# Minibinder substitutions against an Actinoplanes BON domain-containing protein

The target is a BON domain-containing protein from Actinoplanes missouriensis.

Target sequence: MRLTLASIAAAGEAITGNDAEEMISSIRAAFAAESEIEHVSVRIRTGFIAVGIFTVAAETARTNSCIRGVLERLGFANYSIRNVPLPEVVLEENSR

Starting binder: DRSYRMEVVQRVVNGRRFVRVRIRDRNGRIVAPSDREGRVILLDSYRRRNARGELVEVVVLTVEIFEGDYSYYKLFIIIRQ

Computed backbone of the complex, before any changes:
Amino acid sequence: MRLTLASIAAAGEAITGNDAEEMISSIRAAFAAESEIEHVSVRIRTGFIAVGIFTVAAETARTNSCIRGVLERLGFANYSIRNVPLPEVVLEENSR
Amino acid sequence: DRSYRMEVVQRVVNGRRFVRVRIRDRNGRIVAPSDREGRVILLDSYRRRNARGELVEVVVLTVEIFEGDYSYYKLFIIIRQ
């Protein structure tokens, strides 16, 4: 499993209340339509929107291209994409 | 059975942000401790099916770690049933 982090600049400013929820929902829905994406996490932070894209496949260039396409389709023009290093993973379910 | 729990505490000391991560096993013992200057970027959980078709919970924490003028991301993942 791999994480790619997209940081969308919050140009124009604080998004609050129902507008924030609608934006989060739209981002999640747009990424959920992409078959290679396992999960999408969206959080609004001070100054940016953090979008975590979780994939099983390790093809960074394809993942980045997919993310750019989705964000541009949603109308976001000012964002950055960073691939996160392999995780420290604590696997739990044993026994059986 | 055995179930890990992730505890995350953010704090500010003299204007500097710190993130403490503690993962506890079922007996309350701490494994994989981390306490670094940084901030939480993402904390989330979701469910997926593993290779045996079993429904598992995936807990994900992404922290930005600050080192002077540089930062990087650290990813913690717990998979539990």

All structures and binding outcomes here are computed predictions, and none has been checked by experiment.

## Strands 4 and 6 and the chain ends

Trial 1 makes R2E+L75R in the starting binder, the initial template, and predicted binding is greatly reduced. Binder Leu75, in strand 6, sits against target Leu3 and Pro87 and pairs its backbone with Glu88, while binder Arg2 only grazes the target's tail. The variant cannot be placed reliably. A charge in that nonpolar site is a plausible cause, but the two substitutions are not separated.

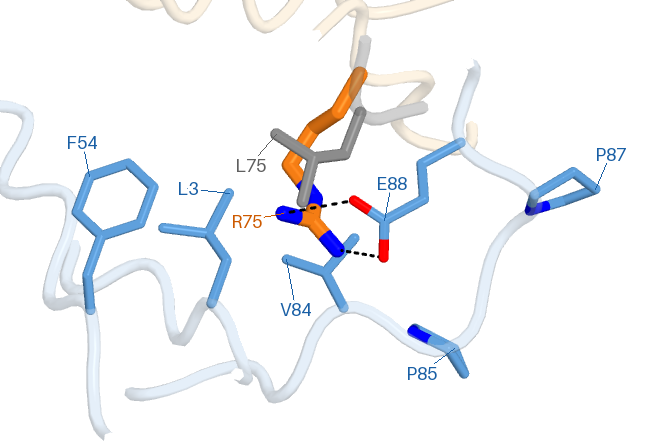
L75R is shown near target Leu3, Pro87 and Glu88, with the old side chain gray, the new one orange and target residues blue. Only one of the repeated predictions is pictured each time, with dashes for its possible hydrogen bonds; the text counts only contacts that most of the models share.

Trial 2, Q81H, leaves predicted binding essentially unchanged. The binder's last residue goes from brushing target Glu93 to lying against Glu92 with a hydrogen bond. Contacts at a chain end may be too loosely held to add much, and the template stays as it is.

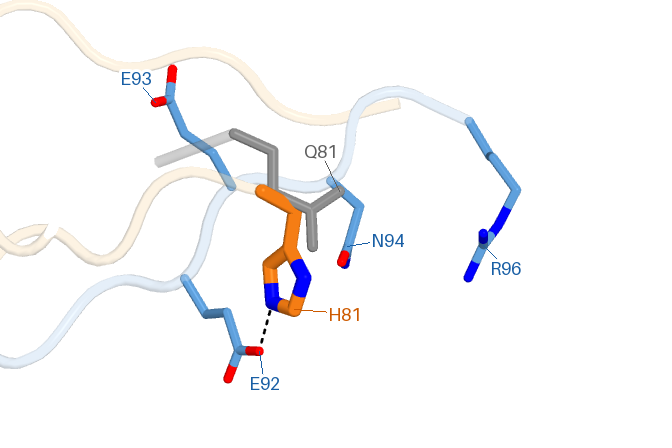
Q81H is shown with target Glu92, Glu93, Asn94 and Arg96.

Trial 3, R48L, is predicted to destabilize the complex severely. Binder Arg48, in strand 4, forms a salt bridge with target Glu38, which leucine cannot do. That loss may contribute, although no dependable model of the variant complex is available to show it.

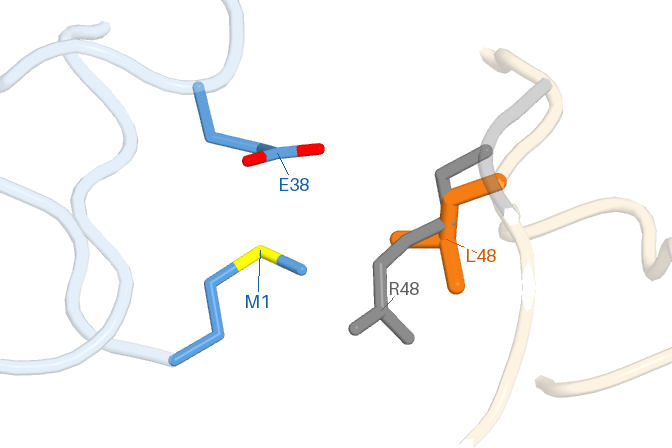
R48L is shown beside target Met1 and Glu38.

With L43Y in trial 4, predicted affinity decreases. Both leucine and tyrosine at this strand 4 position make a backbone hydrogen bond to target Arg43, so the local contacts do not explain the result. Elsewhere, binder Tyr4 loses contact with target Glu92.

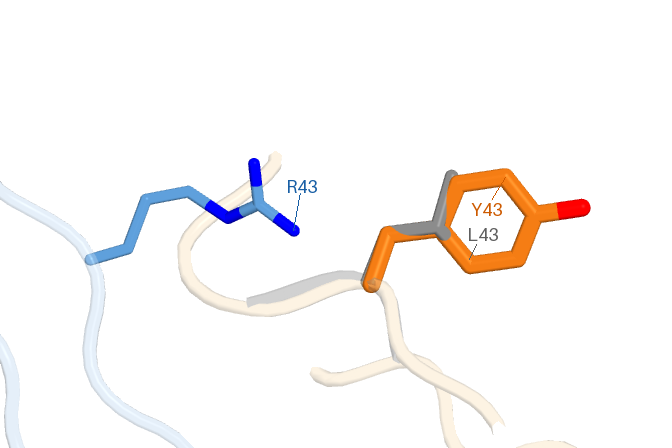
L43Y is shown next to target Arg43.

Trial 5, Y73W, is expected to give a much weaker binder. Tyr73, in binder strand 6, lies across target Leu5, Arg82 and Val84. Tryptophan keeps the first two but loses Val84, which suggests that its larger ring fits this surface poorly.

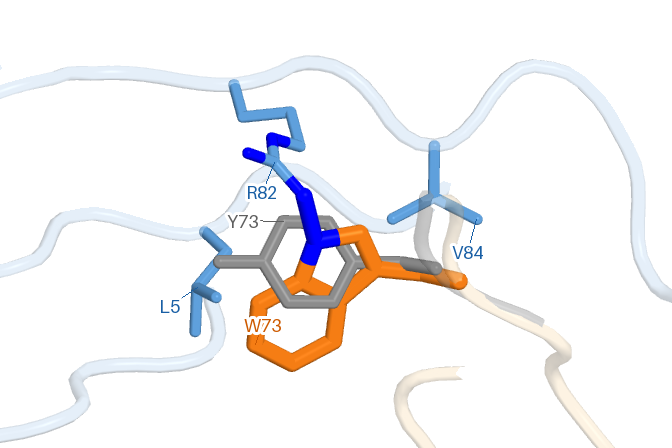
Y73W is shown with target Leu5, Arg82 and Val84.

Trial 6, R48V+E54L+L75A, is inferior by the score. Binder Val48 still touches target Glu38 but has no charge to pair with it. Binder Ala75 retains target Pro87 while losing Leu3 and the backbone bond to Glu88. Binder position 54 has no lasting contact either way, so the other two substitutions are the likelier causes.

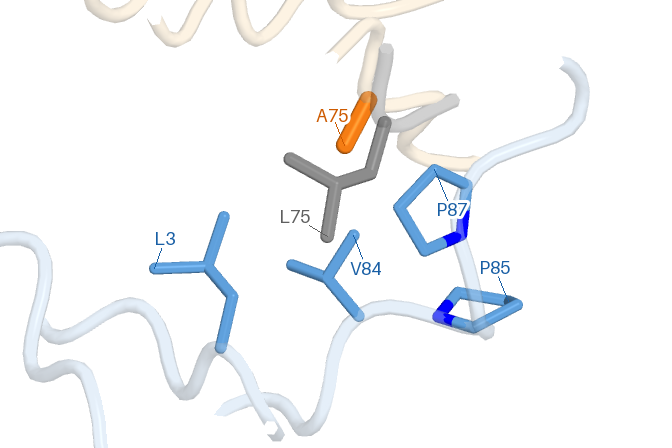
L75A is shown with target Leu3, Val84, Pro85 and Pro87.

In trial 7, R2G+Y72F+Y73K, predicted affinity decreases sharply. Binder Arg2 and Tyr72 have only marginal contacts to lose. Lys73, however, gives up the tyrosine's packing against target Leu5, Arg82 and Val84 and brings a positive charge close to Arg82. Lost packing and repulsion probably both matter, though Y73K is not tested alone.

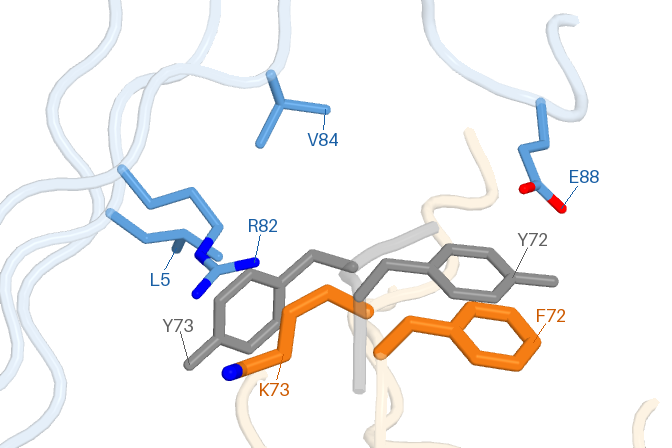
Y73K and Y72F are shown with target Leu5, Arg82, Val84 and Glu88.

## The periphery and the strand 4 face

Trial 8, A32G+E54M, reduces predicted binding. Neither binder position, one in a loop and one in strand 5, holds a steady target contact before or after, though binder Tyr4 loses target Glu92. Glycine might loosen the loop, but the contacts offer no clear explanation.

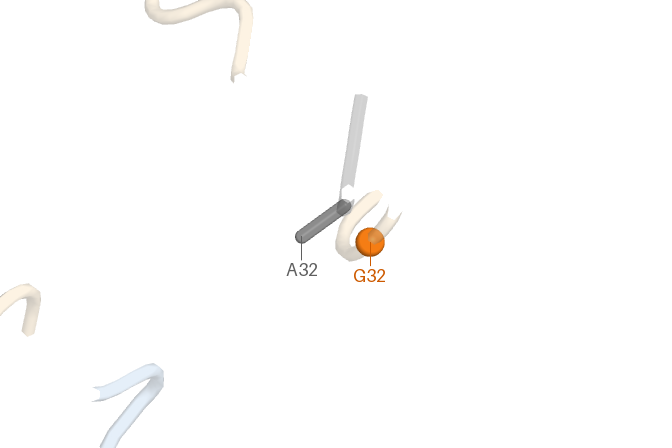
A32G is shown with the old binder laid onto the new pose and no target residue close enough to draw.

Trial 9, Y46W, is predicted to stabilize the complex. Binder Tyr46, in strand 4, rests on target Glu38 and His39 and hydrogen-bonds to Glu38. Tryptophan preserves these interactions and also reaches target Met1 and Phe54. Its larger ring appears to cover more nonpolar surface while still supplying a hydrogen-bond donor. This variant becomes the template.

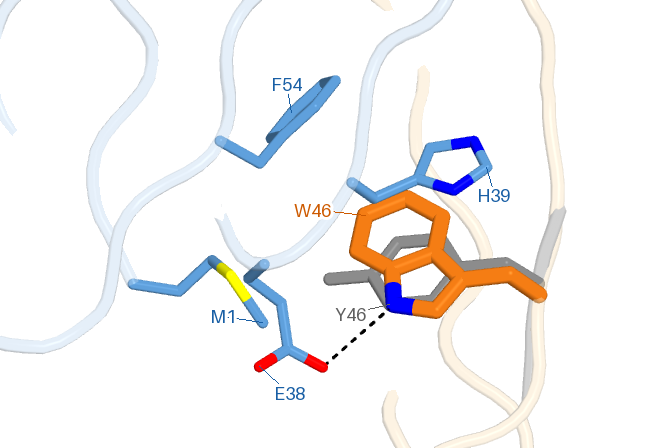
Y46W is shown with target Met1, Glu38, His39 and Phe54.

Trial 10, Q81N, is about level with the new template by the score. Binder Gln81 has no persistent partner here, and the shorter asparagine only skims target Glu93 and Asn94. Such light contact is consistent with a neutral result, and the variant is not kept.

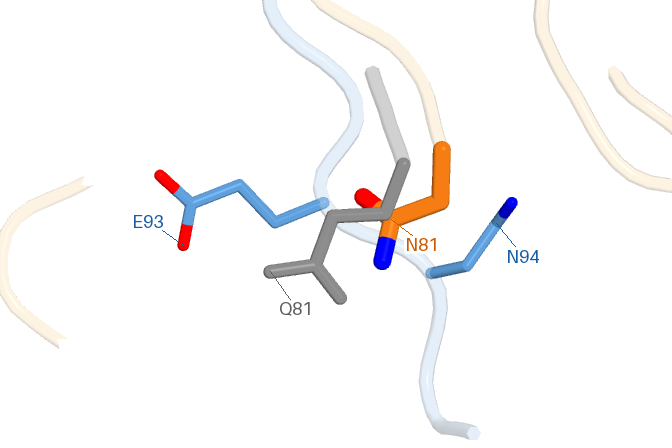
Q81N is shown near target Glu93 and Asn94.

Trial 11, D1K+R39K+L42A, is far inferior by the score. In binder strand 4, Lys39 loses the arginine's contact with target Phe48, and Ala42 no longer reaches target Ser41. Binder Ile41 also comes away from target Leu5, and hydrogen bonds to target Arg45 and His39 disappear. Binder Lys1 merely brushes target Asn94. Together the substitutions seem to loosen strand 4, despite some new packing elsewhere.

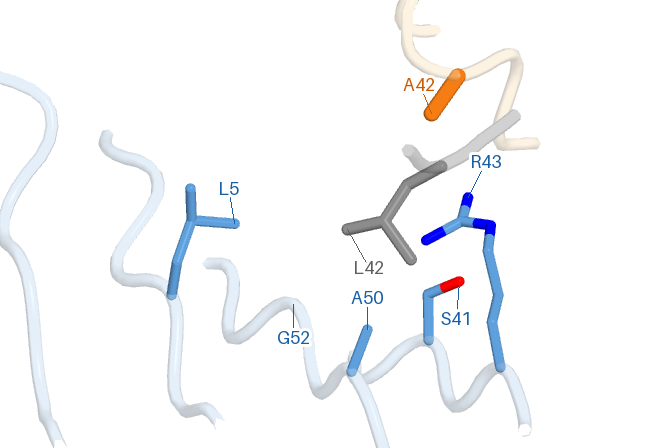
L42A is shown with target Ser41, Arg43 and Ala50.

Trial 12, I41R, is predicted to destabilize the complex strongly. Binder Ile41 lies against target Leu5, whereas arginine finds no steady partner. The binder shifts, and strand 4 loses contacts with target Phe48, Arg45 and Ser41. A long, charged side chain seems ill suited to this hydrophobic patch, and a new salt bridge from binder Arg80 to target Glu92 does not compensate.

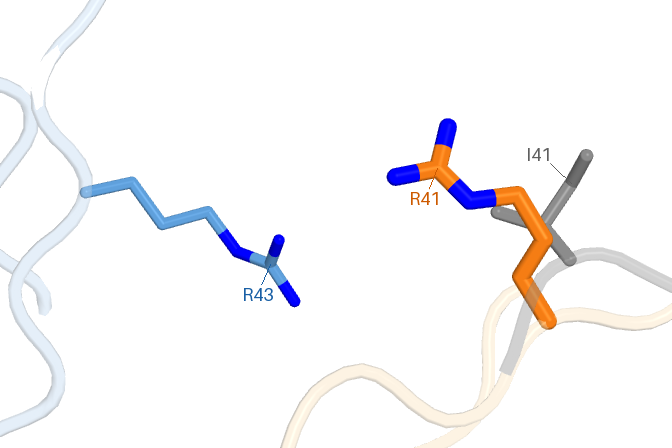
I41R is shown near target Arg43, with the old binder laid onto the new pose.

With R26Q+L42I in trial 13, predicted affinity increases. Binder loop residue 26 gives up faint contacts with target Asn94 and Ser95, and Ile42 meets target Ser41 as leucine does. Backbone hydrogen bonds appear from binder Ile41, Arg2 and Tyr4 to target Arg45, Asn94 and Glu93, respectively. Beta-branched isoleucine favors extended backbones and may steady strand 4, although its effect is not separated from that of R26Q. Both substitutions enter the template.

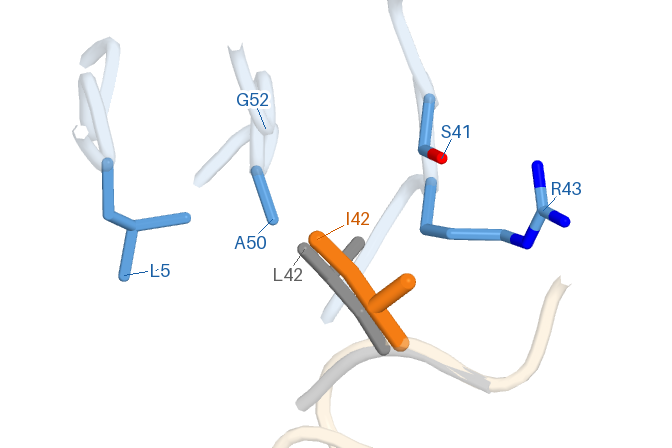
L42I is shown with target Leu5, Ser41, Arg43 and Ala50.

## The surface around target Leu3 and Leu5

In trial 14, L75W, predicted binding is about unchanged. Binder Trp75 keeps the leucine's contacts with target Leu3, Pro87 and Glu88. It adds target Met1, Arg2, Phe54, Val84 and Leu86, plus a hydrogen bond to the Pro85 backbone. The site evidently has room for the ring, but the contacts do not explain why the broader footprint brings no gain. The template keeps Leu75.

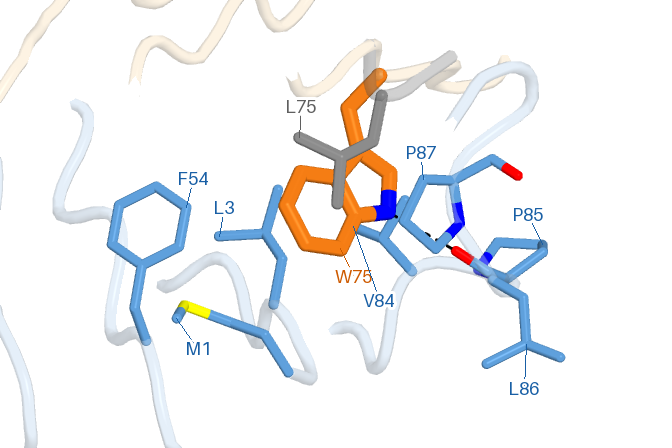
L75W is shown among target Met1, Leu3, Phe54, Pro85 and Pro87.

Trial 15, I41L+L75W+Q81N, is expected to give a stronger binder. Binder Leu41 retains target Leu5 and the backbone bond to Arg45, and extends to Phe48 and Ala50. Trp75 repeats its contacts from trial 14, and binder Asn81 hydrogen-bonds to the backbone of target Glu93. Since L75W and Q81N are each neutral alone, the latter on an earlier template, fuller hydrophobic packing by Leu41 is a reasonable explanation, but the combination may be needed. All three are carried forward.

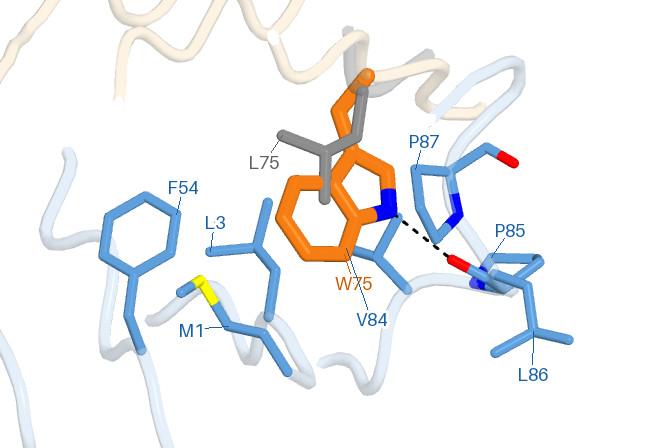
L75W is shown with target Leu3, Phe54, Val84, Leu86 and Pro87.

Trial 16, S3G+R17L+I42L, lowers predicted affinity. Binder Leu42 touches target Ala50 as well as Ser41, Gly3 gains a backbone bond to target Glu93, and position 17 stays off the interface. However, binder Arg2 loses its backbone bonds to target Asn94, and binder Val31 leaves target Leu91. Glycine may make the binder's N terminus more mobile, but no single substitution can be blamed.

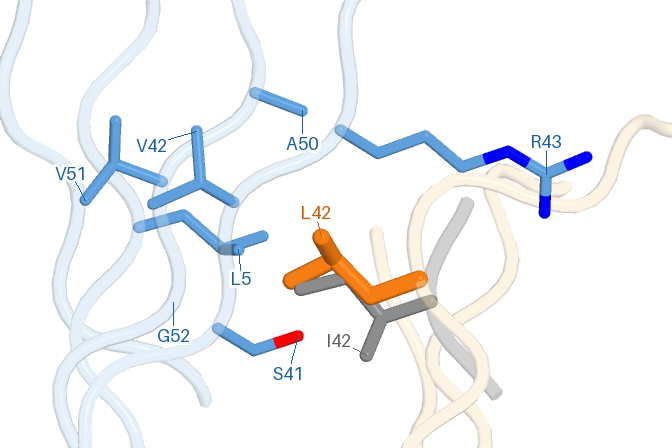
I42L is shown with target Ser41, Val42, Arg43 and Ala50.

Trial 17, D1S+I42L+F76I, makes no clear difference to predicted binding. Binder Ser1 settles against target Ser95 and Arg96, pairing backbones with the latter, and Leu42 again adds target Ala50. Binder Ile76 keeps target Val89 but loses the phenylalanine's contact with Glu88. Gains and losses may cancel, and Ile42 appears dispensable in this combination. The template is retained.

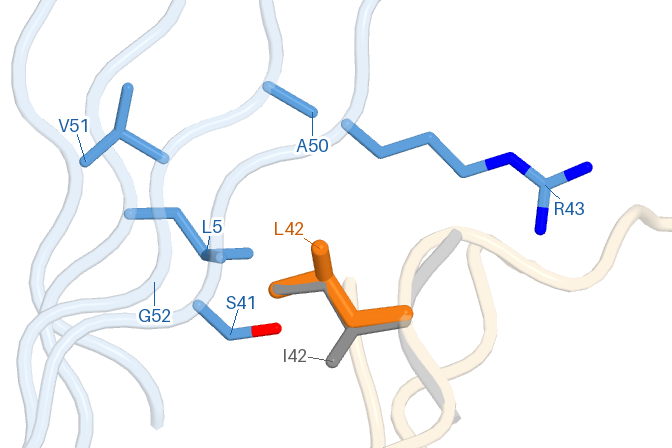
I42L is shown beside target Leu5, Ser41, Arg43 and Ala50.

Trial 18, Y73Q, is predicted to destabilize the complex. Binder Gln73 still touches target Leu5 and Val84, but hydrogen-bonds to Arg82 instead of lying against it. Farther away, binder Arg2 and Val31 lose target Asn94 and Leu91, respectively. A flexible amide apparently cannot replace the flat face of the tyrosine ring.

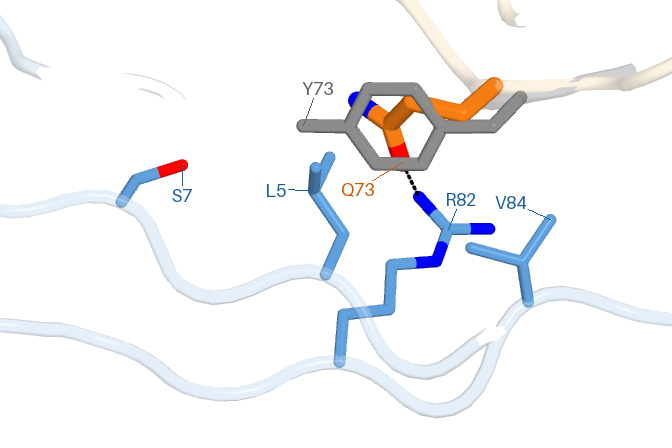
Y73Q is shown with target Leu5, Ser7, Arg82 and Val84.

## The whole interface

The best design is the template from trial 15, which carries R26Q+I41L+L42I+Y46W+L75W+Q81N. Its predicted binding is greatly improved over the start, and its interface is modelled with confidence.

Final binder: DRSYRMEVVQRVVNGRRFVRVRIRDQNGRIVAPSDREGRVLILDSWRRRNARGELVEVVVLTVEIFEGDYSYYKWFIIIRN

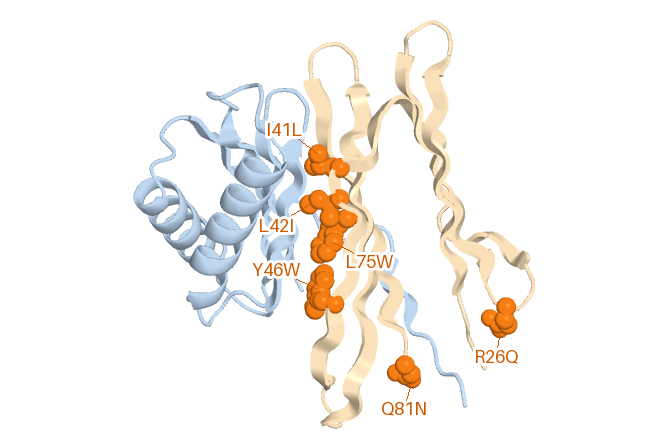
The final complex is shown with the target pale blue, the binder pale orange and side chains that differ from the start as orange spheres.

The predictions favor a binder that holds this target mainly through strands 4 and 6. In strand 4, position 41 suits an aliphatic side chain such as leucine against target Leu5, Phe48 and Ala50. Position 46 does better with tryptophan than tyrosine, reaching target Met1 and Phe54, and this is the only gain traced to a single substitution. Around them, the favored designs keep binder Arg39 on target Phe48, isoleucine or leucine at 42 on target Ser41, Asp44 bonded to target His39 and Ser41, and Arg48 paired with target Glu38.

In strand 6, the predictions favor tyrosine at 73, across target Leu5, Arg82 and Val84, and a large hydrophobic residue at 75, leucine or tryptophan, against target Leu3 and Pro87. Binder Trp75, Ile77 and Ile79 pair their backbones with the target strand running from Glu88 to Glu93. Binder position 81 tolerates each polar residue tried.

The changes to avoid, by these predictions, are arginine at binder position 41, tyrosine at 43, loss of Arg48, and tryptophan or glutamine at 73. Positive charge at 73 or 75 and alanine at 42 or 75 also look unfavorable, although they are tested only alongside other substitutions.